The target is large ribosomal subunit protein bL21 from a candidate bacterial phylum, or possibly one domain of it.

Target sequence: MFAVVDMKGFQERVSEGQKIRIPRLKEETGAKVVFEQVLLLSKDSAVTVGTPTVAGASVEAKVLEHTRGDKIRVVKQRRRKRYRRVKGHRQEYTEIEIVKIAV

The starting design is an 80-residue minibinder: GELLKKIRKLKREFRAIRRAFRTIFRKIARRMREVDKAGGSKRAKERIRKQRRMYERVFRIVSDDDEEQIEEVEEAARHQ

Modelled complex:
């Protein structure tokens, strides 16, 4: 059983028990988040495609942690002046666990 | 054994997805023809095109993931 969910403009295929990384959410670690914008649901080879969403369907997830993407650590062979570098831009992410796909 | 069962299950799922989307795309094509026949506005046509693009994105997401999963299981079977 899986679903395709629209998470504030980010679309992702999800299954129960799956851990995924998405753009940073406001909720704190341990919080439950519910996504109601289910675009597709597949269960036991029965596929429901939303028009635009599948009515009555939702995905419950738990926030596991907030992380930043890796910044590029180019060791410029400036020979030791690393700490004077201007910091690179980092993308922020939230790792969530898909707890339940409700219909 | 177990890998073959997994492959068959994934292929059944992929076929079901293709059927569902084929139906949706046929309905969208019918709606566009009806709007054209009725002399529909630019805005009405744009709404249908937007809906089609959304379904195309979803179809691509699920199709790419299914193909990737099938490839992984078939690769694993070759190395047993």
């Amino acid at each position: 059983m899986f679903a395709v969910v629209d998470m504030k403009g980010f679309q992702e295929r999800v299954s129960e028990g799956q851990k995924i990384r998405i753009p940073r959410l406001k909720e704190e670690t341990g919080a439950k988040v519910v996504f109601e914008q289910v675009l597709l649901l597949s269960k036991d080879s029965a596929v429901t495609v939303g028009t635009p969403t599948v009515a009555g369907a939702s995905v419950e997830a738990k926030v596991l942690e907030h992380t930043r993407g890796d910044k590029i650590r180019v060791v410029k062979q400036r020979r030791r002046k690393r700490y004077r570098r201007v910091k690179g831009h980092r993308q922020e992410y939230t790792e969530i666990e898909i707890v339940k796909i409700a219909v | 054994g177990e890998l073959l069962k997994k492959i068959r299950k994934l292929k059944r799922e992929f076929r079901a997805i293709r059927r569902a989307f084929r139906t949706i795309f046929r309905k969208i094509a019918r709606r566009m023809r009806e709007v054209d026949k009725a002399g529909g506005s630019k805005r009405a046509k744009e709404r249908i095109r937007k809906q089609r693009r959304m379904y195309e994105r979803v179809f691509r997401i699920v199709s790419d993931d299914d193909e990737e999963q099938i490839e992984e299981v078939e690769e694993a079977a070759r190395h047993q």

The structures and binding outcomes described here are all computed, and none has been measured.

Two binder helices lie against the target's strands and loops. From the first, Ile17, Ala20, Phe21 and Ile24 cover a hydrophobic patch formed by target Phe2, Leu40, Val47 and Val49. On the second, Met54 rests on target Pro52, while Tyr55 lies against Val49 and Gly50 and hydrogen-bonds to the glycine's backbone. Binder Val58 and Val62 between them cover target Phe2, Val4, Leu39 and Leu40, Ile61 meets target Gln11, and Asp65 and Asp66 flank target Arg13. Each step makes one or more swaps in the template, the best design so far.

What does M54Q+Y55H do to the starting design? The pair scores above it and becomes the template. Gln54 replaces methionine's packing on target Pro52 with a hydrogen bond to that residue's backbone. His55 loses tyrosine's bond to target Gly50 and only grazes the area, while binder Ala16 settles against target Ser45. The new backbone bond may contribute, but neither swap is tested alone.

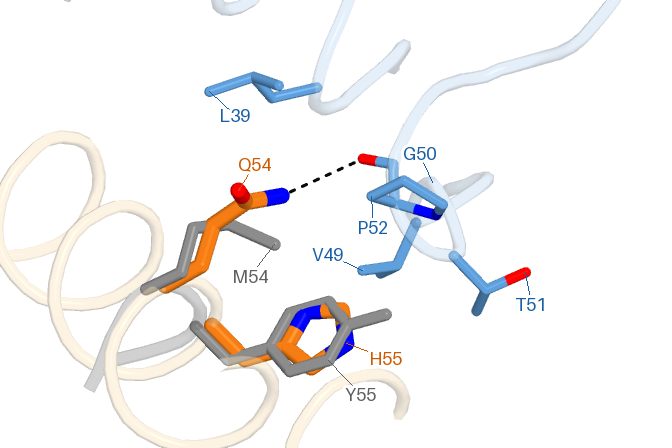
Y55H and M54Q near target Val49, Gly50 and Pro52, with old side chains gray, new ones orange and target residues blue. Only one of the repeated predictions is pictured each time, with dashes for its possible hydrogen bonds; a bond that most other predictions lack is treated as absent in the text.

How does D66N fare? Predicted binding is much stronger, and the swap is kept. Asp66 forms a salt bridge with target Arg13, whereas the neutral Asn66 has no lasting contact, so the contacts do not explain the gain. One possibility is that it relieves crowding of negative charge in this acidic stretch of the binder.

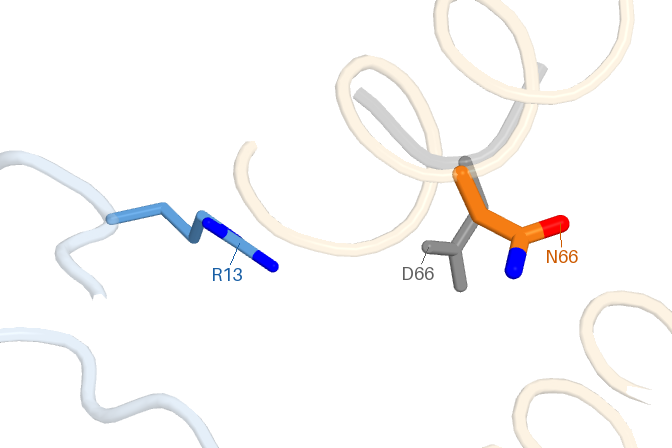
D66N beside target Arg13.

What comes of G40A+Q51L? The calculation favors it, and both swaps join the template. Binder position 40 lies in a loop and stays clear of the target. At position 51, leucine lies against target Thr51 and Pro52, which glutamine did not hold, and binder Gln54 now presses on Pro52 too. A hydrophobic side chain suits the proline ring, though this step cannot separate its effect from that of Ala40.

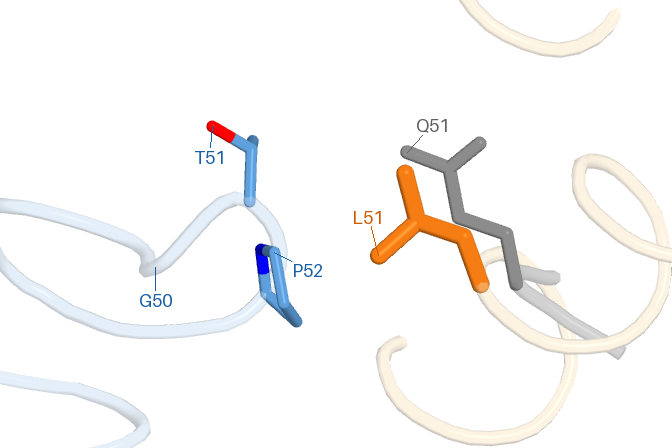
Q51L by target Gly50, Thr51 and Pro52.

And K50A, one place along the helix? It is predicted to be harmless, with no real gain, so the template stays. Neither lysine nor alanine at binder position 50 makes steady contact with the target, which probably explains the indifference.

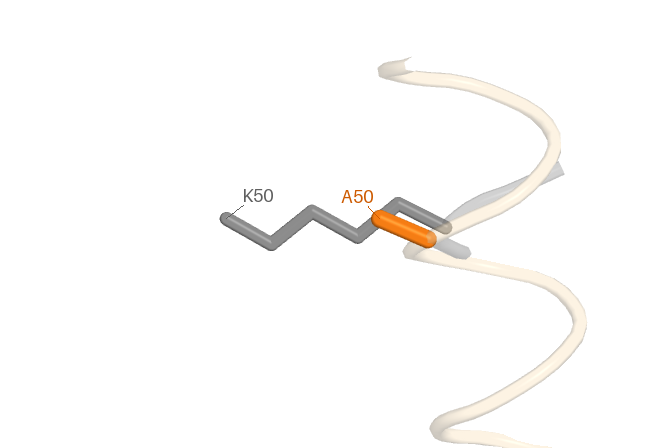
K50A, with no target residue near enough to draw.

What happens with I24L+L51H? This design scores far below the template. Leu24 only brushes target Val49, where isoleucine sat firmly. His51 lets go of target Thr51 and Pro52, and binder Gln54 loses both its packing and its hydrogen bond at Pro52. Both helices seem to loosen at this end of the site, and either swap could be responsible.

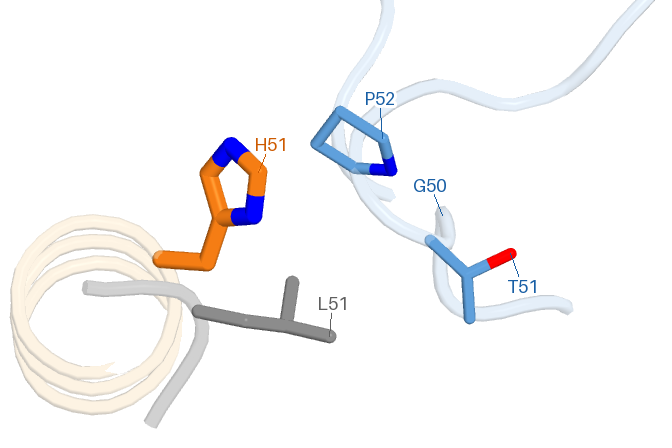
L51H next to target Gly50, Thr51 and Pro52.

How does the calculation treat Q54R+D65E? It strongly disfavors the pair. Gln54 lies on target Leu39 and Pro52 and bonds to the proline's backbone, while the longer, charged arginine hardly reaches either. Glu65 still touches target Arg13 but lacks the salt bridge Asp65 has in the template. Binder Ala16, Ala20 and Leu51 also lose contacts, and a new hydrogen bond from binder Glu13 to target Ser42 does not compensate.

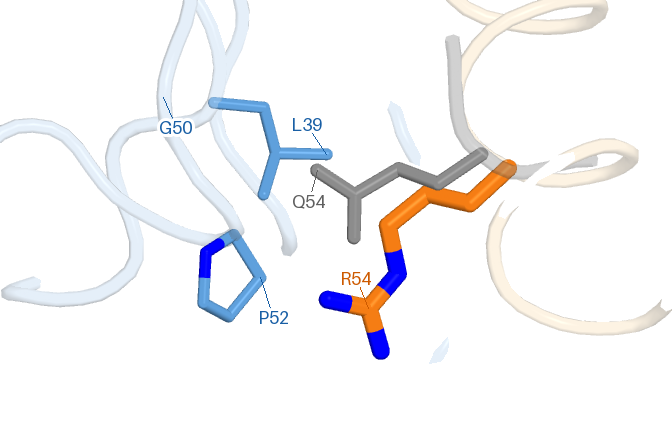
Q54R near target Leu39, Gly50 and Pro52.

What is the effect of Q69D? Predicted binding is about the same, and the template is unchanged. Asp69 forms a salt bridge with target Arg13, which glutamine only skims. Binder Ile17 gains contact with target Phe2, while binder Val62 slips off target Leu40. These changes may cancel, or an exposed ion pair may simply add little in water.

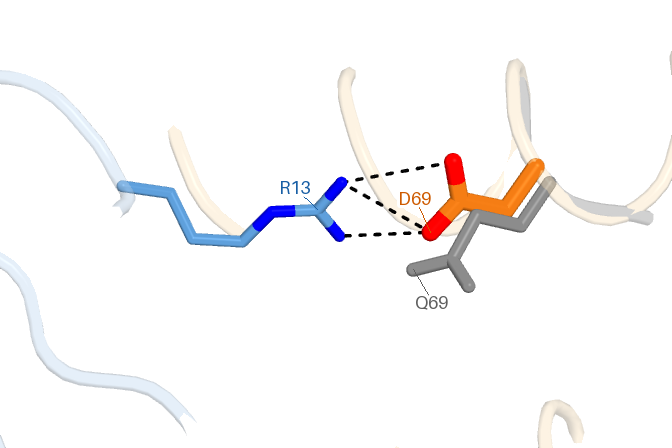
Q69D beside target Arg13.

Where does R57D+V58N leave the design? It falls far below the template, and the calculation cannot place it reliably on the target. Binder Arg57 only skirts target Gln11, but Val58 nests among target Val4, Leu39 and Leu40. Putting a polar amide in that hydrophobic spot is the likelier cause, although the charge reversal at 57 may add to it.

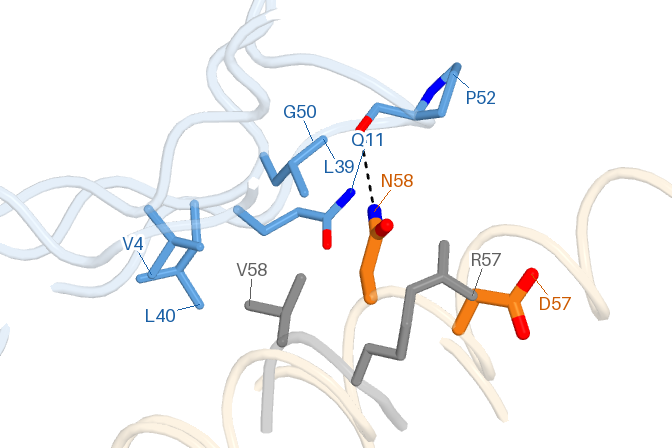
V58N and R57D with target Val4, Gln11, Leu39 and Leu40.

What about L51I on its own? The swap is predicted to be harmful. Isoleucine makes neither of leucine's contacts with target Thr51 and Pro52, and binder Gln54 stops packing against Pro52. The two side chains are equally large and similarly hydrophobic, so shape appears to matter: leucine branches farther from the backbone, which may give it the reach.

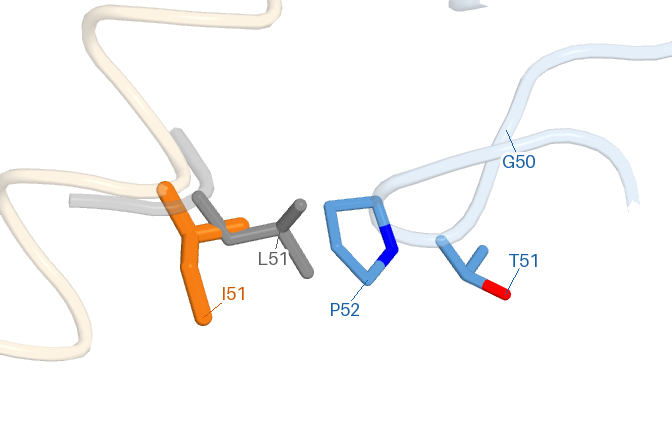
L51I by target Gly50, Thr51 and Pro52.

Does R60A change anything? The design scores level with the template and is not adopted. Binder position 60 has no steady target contact with either side chain, so the arginine's length and charge appear dispensable.

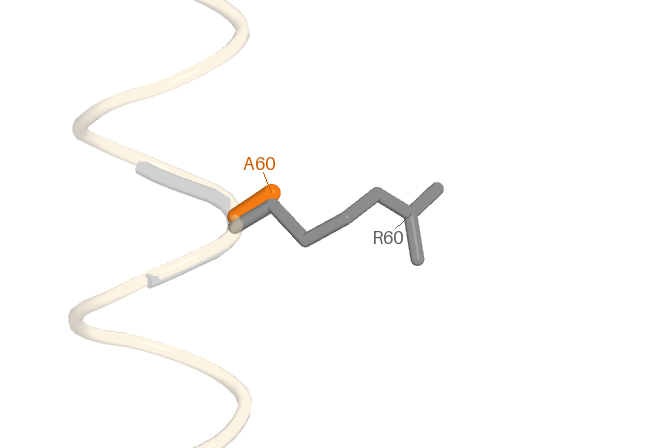
R60A, with no target residue close enough to show.

How does L51K compare? Predicted binding is weaker. Lysine fails to settle on target Thr51 and Pro52, and binder Gln54 loses its packing on target Leu39 and Pro52. Lysine is long enough, but its charged tip probably prefers water. With the isoleucine result, this suggests that leucine both covers the target loop and helps seat Gln54.

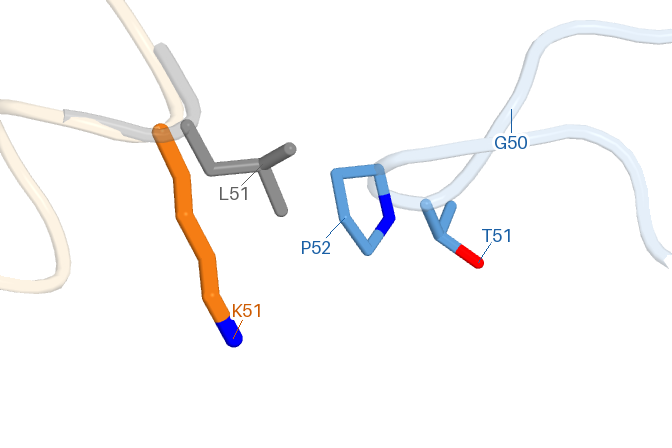
L51K facing target Gly50, Thr51 and Pro52.

What results from E13L+F21W+I24L+L51D? The set is heavily disfavored by the calculation. Leu13 gains packing on target Ser45, though binder Ala16 loses it, and Trp21 keeps phenylalanine's contacts with target Leu40 and Val49. Leu24 again sits loosely at Val49, Asp51 leaves the target loop, and binder Gln54 loses its hold on target Pro52. The resemblance to I24L+L51H points toward positions 24 and 51 without clearing the other swaps.

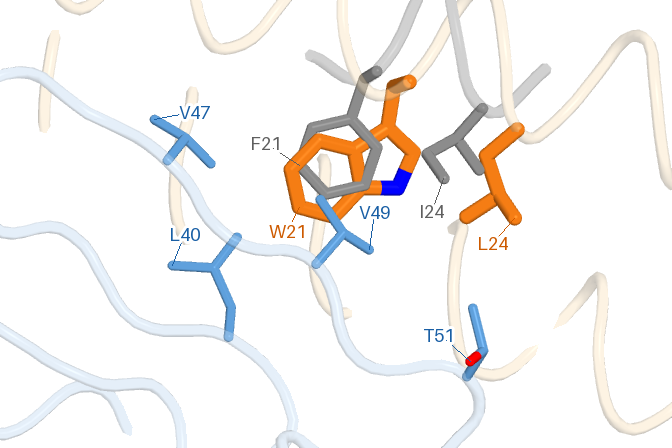
F21W and I24L near target Leu40, Val47, Val49 and Thr51.

And I17M+A20G+I61V+D65E? Together they are predicted to be very harmful, leaving no trustworthy model of the complex. In the template, Ile17 lightly meets target Phe2 and Val47, Ala20 rests on Val47, Ile61 covers target Val4 and Gln11, and Asp65 pairs with target Arg13. Glycine and valine remove hydrophobic surface, and glycine can destabilize a helix, but no single swap can be blamed.

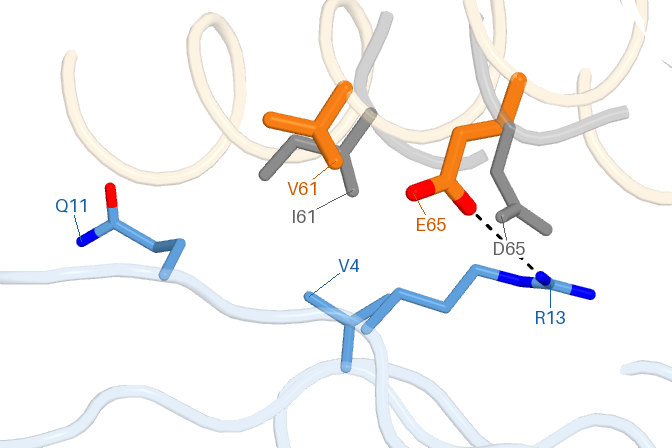
D65E and I61V with target Val4, Gln11 and Arg13.

What does E13D+L51I bring? It scores below the template, as L51I does alone. Asp13 lies against target Asp44 and hydrogen-bonds to target Ser45, which glutamate scarcely reaches, and binder Lys9 gains a salt bridge to Asp44. Ile51 again misses target Thr51 and Pro52, and binder Gln54 loses its packing there. The added polar contacts apparently do not make up for losing leucine.

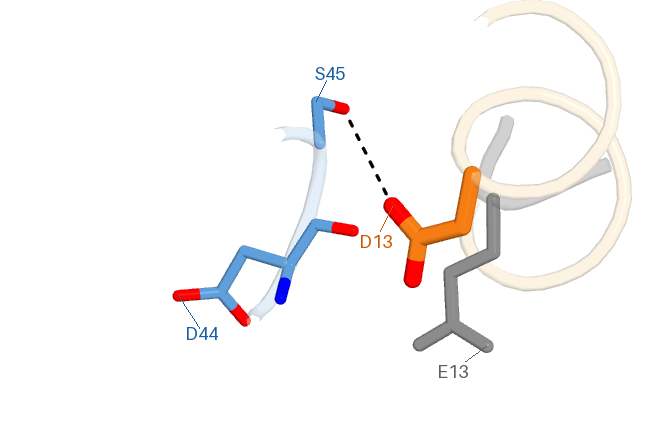
E13D beside target Asp44 and Ser45.

How does I17V+I48V+N66S+Q69D turn out? Predicted binding is stronger, and all four swaps enter the template. Val17, like isoleucine, lies lightly against target Phe2 and Val47, and position 48 remains out of contact. Ser66 just reaches target Arg13, Asp69 forms a salt bridge with it, and binder Val62 leaves target Leu40. Since Q69D alone is neutral, the gain seems to need at least one other swap, and the contacts do not reveal which.

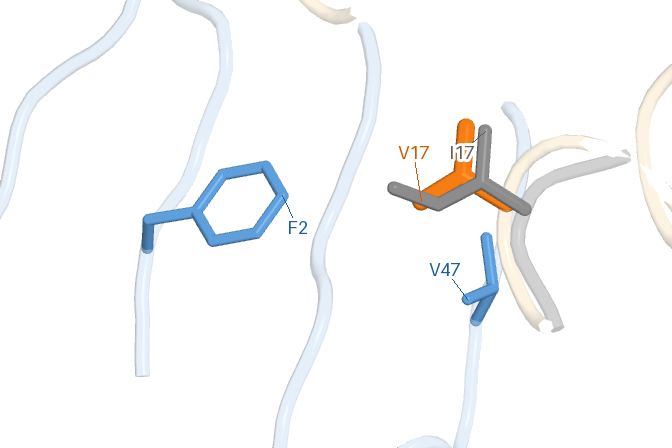
I17V near target Phe2 and Val47.

What follows from E68H? It is predicted to be neither helpful nor harmful, and the template stands. Neither glutamate nor histidine at binder position 68 engages the target steadily, so removing this negative charge seems to matter little.

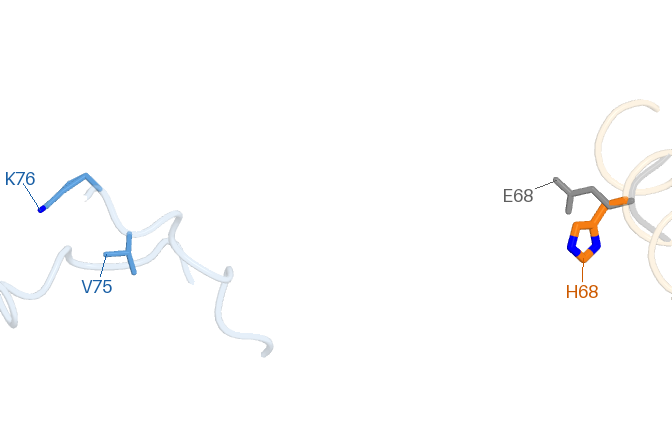
E68H with target Val75 and Lys76.

How is V17A+A20I+F21L+Q54E received? The calculation disfavors it sharply and finds no dependable binding arrangement. Alanine shrinks a light contact at 17, isoleucine adds bulk where Ala20 meets target Val47, and leucine removes the ring lying on target Leu40 and Val49. Glu54, in its charged form, cannot donate glutamine's hydrogen bond to the backbone of target Pro52. Any of these could contribute.

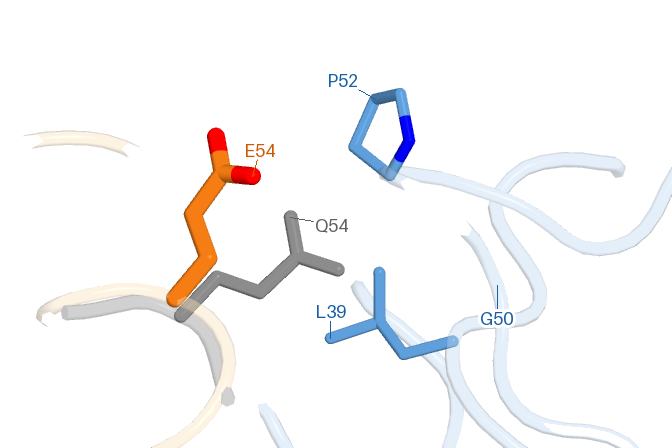
Q54E by target Leu39, Gly50 and Pro52.

What does R12V+R57L do? Predicted binding hardly moves, so the template is retained. Val12, like arginine, only brushes target Ser45, while Leu57 sits more closely on target Gln11 than arginine does. Hydrophobic contact with this polar residue seems to earn little. The result also suggests Arg57 is not essential, which fits V58N being the main problem earlier.

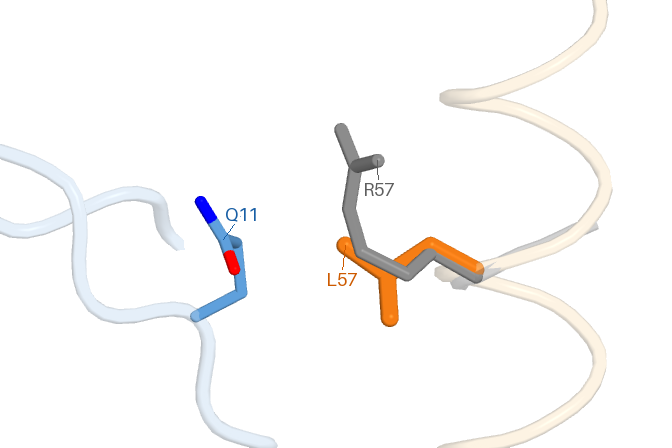
R57L next to target Gln11.

What is the outcome of F21T+I24V? The pair scores below the template. Small, polar threonine keeps only a faint touch on target Leu40 and Val49, which phenylalanine covers, whereas Val24 preserves the contact with Val49. Binder Val17 closes on target Val47, and binder His55 gains packing on Val49 and a hydrogen bond to the backbone of target Gly50. These gains fall short, and the lost ring is the likeliest reason.

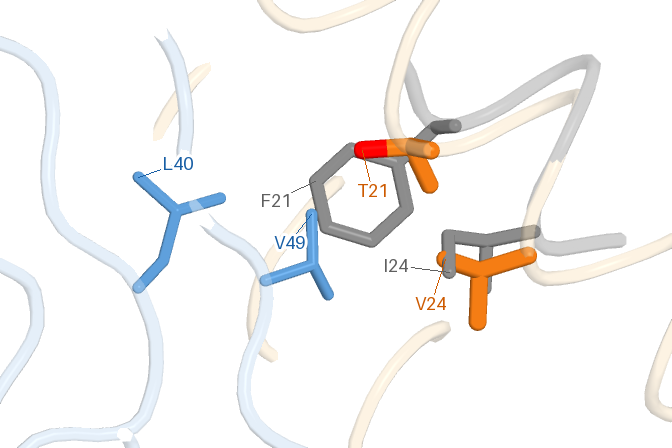
F21T and I24V against target Leu40 and Val49.

The best design overall is the template left by I17V+I48V+N66S+Q69D. It scores far above the start, has a confidently predicted interface, and carries I17V+G40A+I48V+Q51L+M54Q+Y55H+D66S+Q69D.

Final sequence: GELLKKIRKLKREFRAVRRAFRTIFRKIARRMREVDKAGASKRAKERVRKLRRQHERVFRIVSDDSEEDIEEVEEAARHQ

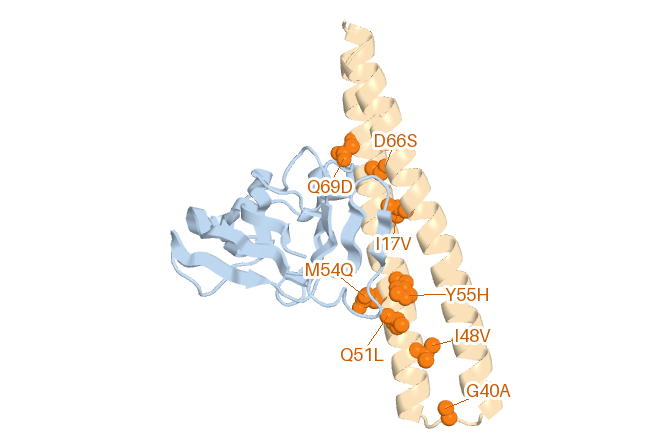
The whole final complex, with the target pale blue, the binder pale orange and side chains that differ from the start as orange spheres.

The predictions favor a binder that covers the target's hydrophobic strands closely. Binder Val58 sits among target Val4, Leu39 and Leu40, with Val62 on target Phe2 and Ile61 on target Gln11. On the other helix, Phe21 and Ile24 cover target Val49, with the ring also on Leu40, while the small Ala16 and Ala20 fit against target Ser45 and Val47. Designs with polar residues at 21 or 58, or leucine at 24, fare worse, though always with other swaps present.

At the target's Thr51 and Pro52 loop, the clearest preference is for leucine at binder position 51, since even isoleucine weakens predicted binding. Beside it, the calculation favors designs with a neutral Gln54 bonded to the proline's backbone, and those with a charge there score far lower.

Near target Arg13, the favored arrangement is aspartate at binder positions 65 and 69 with a neutral residue at 66. Aspartate at 66 is best avoided, and both designs with glutamate at 65 do poorly. Extra salt bridges do not reliably help, and the swaps tried at binder positions 50, 60 and 68 make little predicted difference.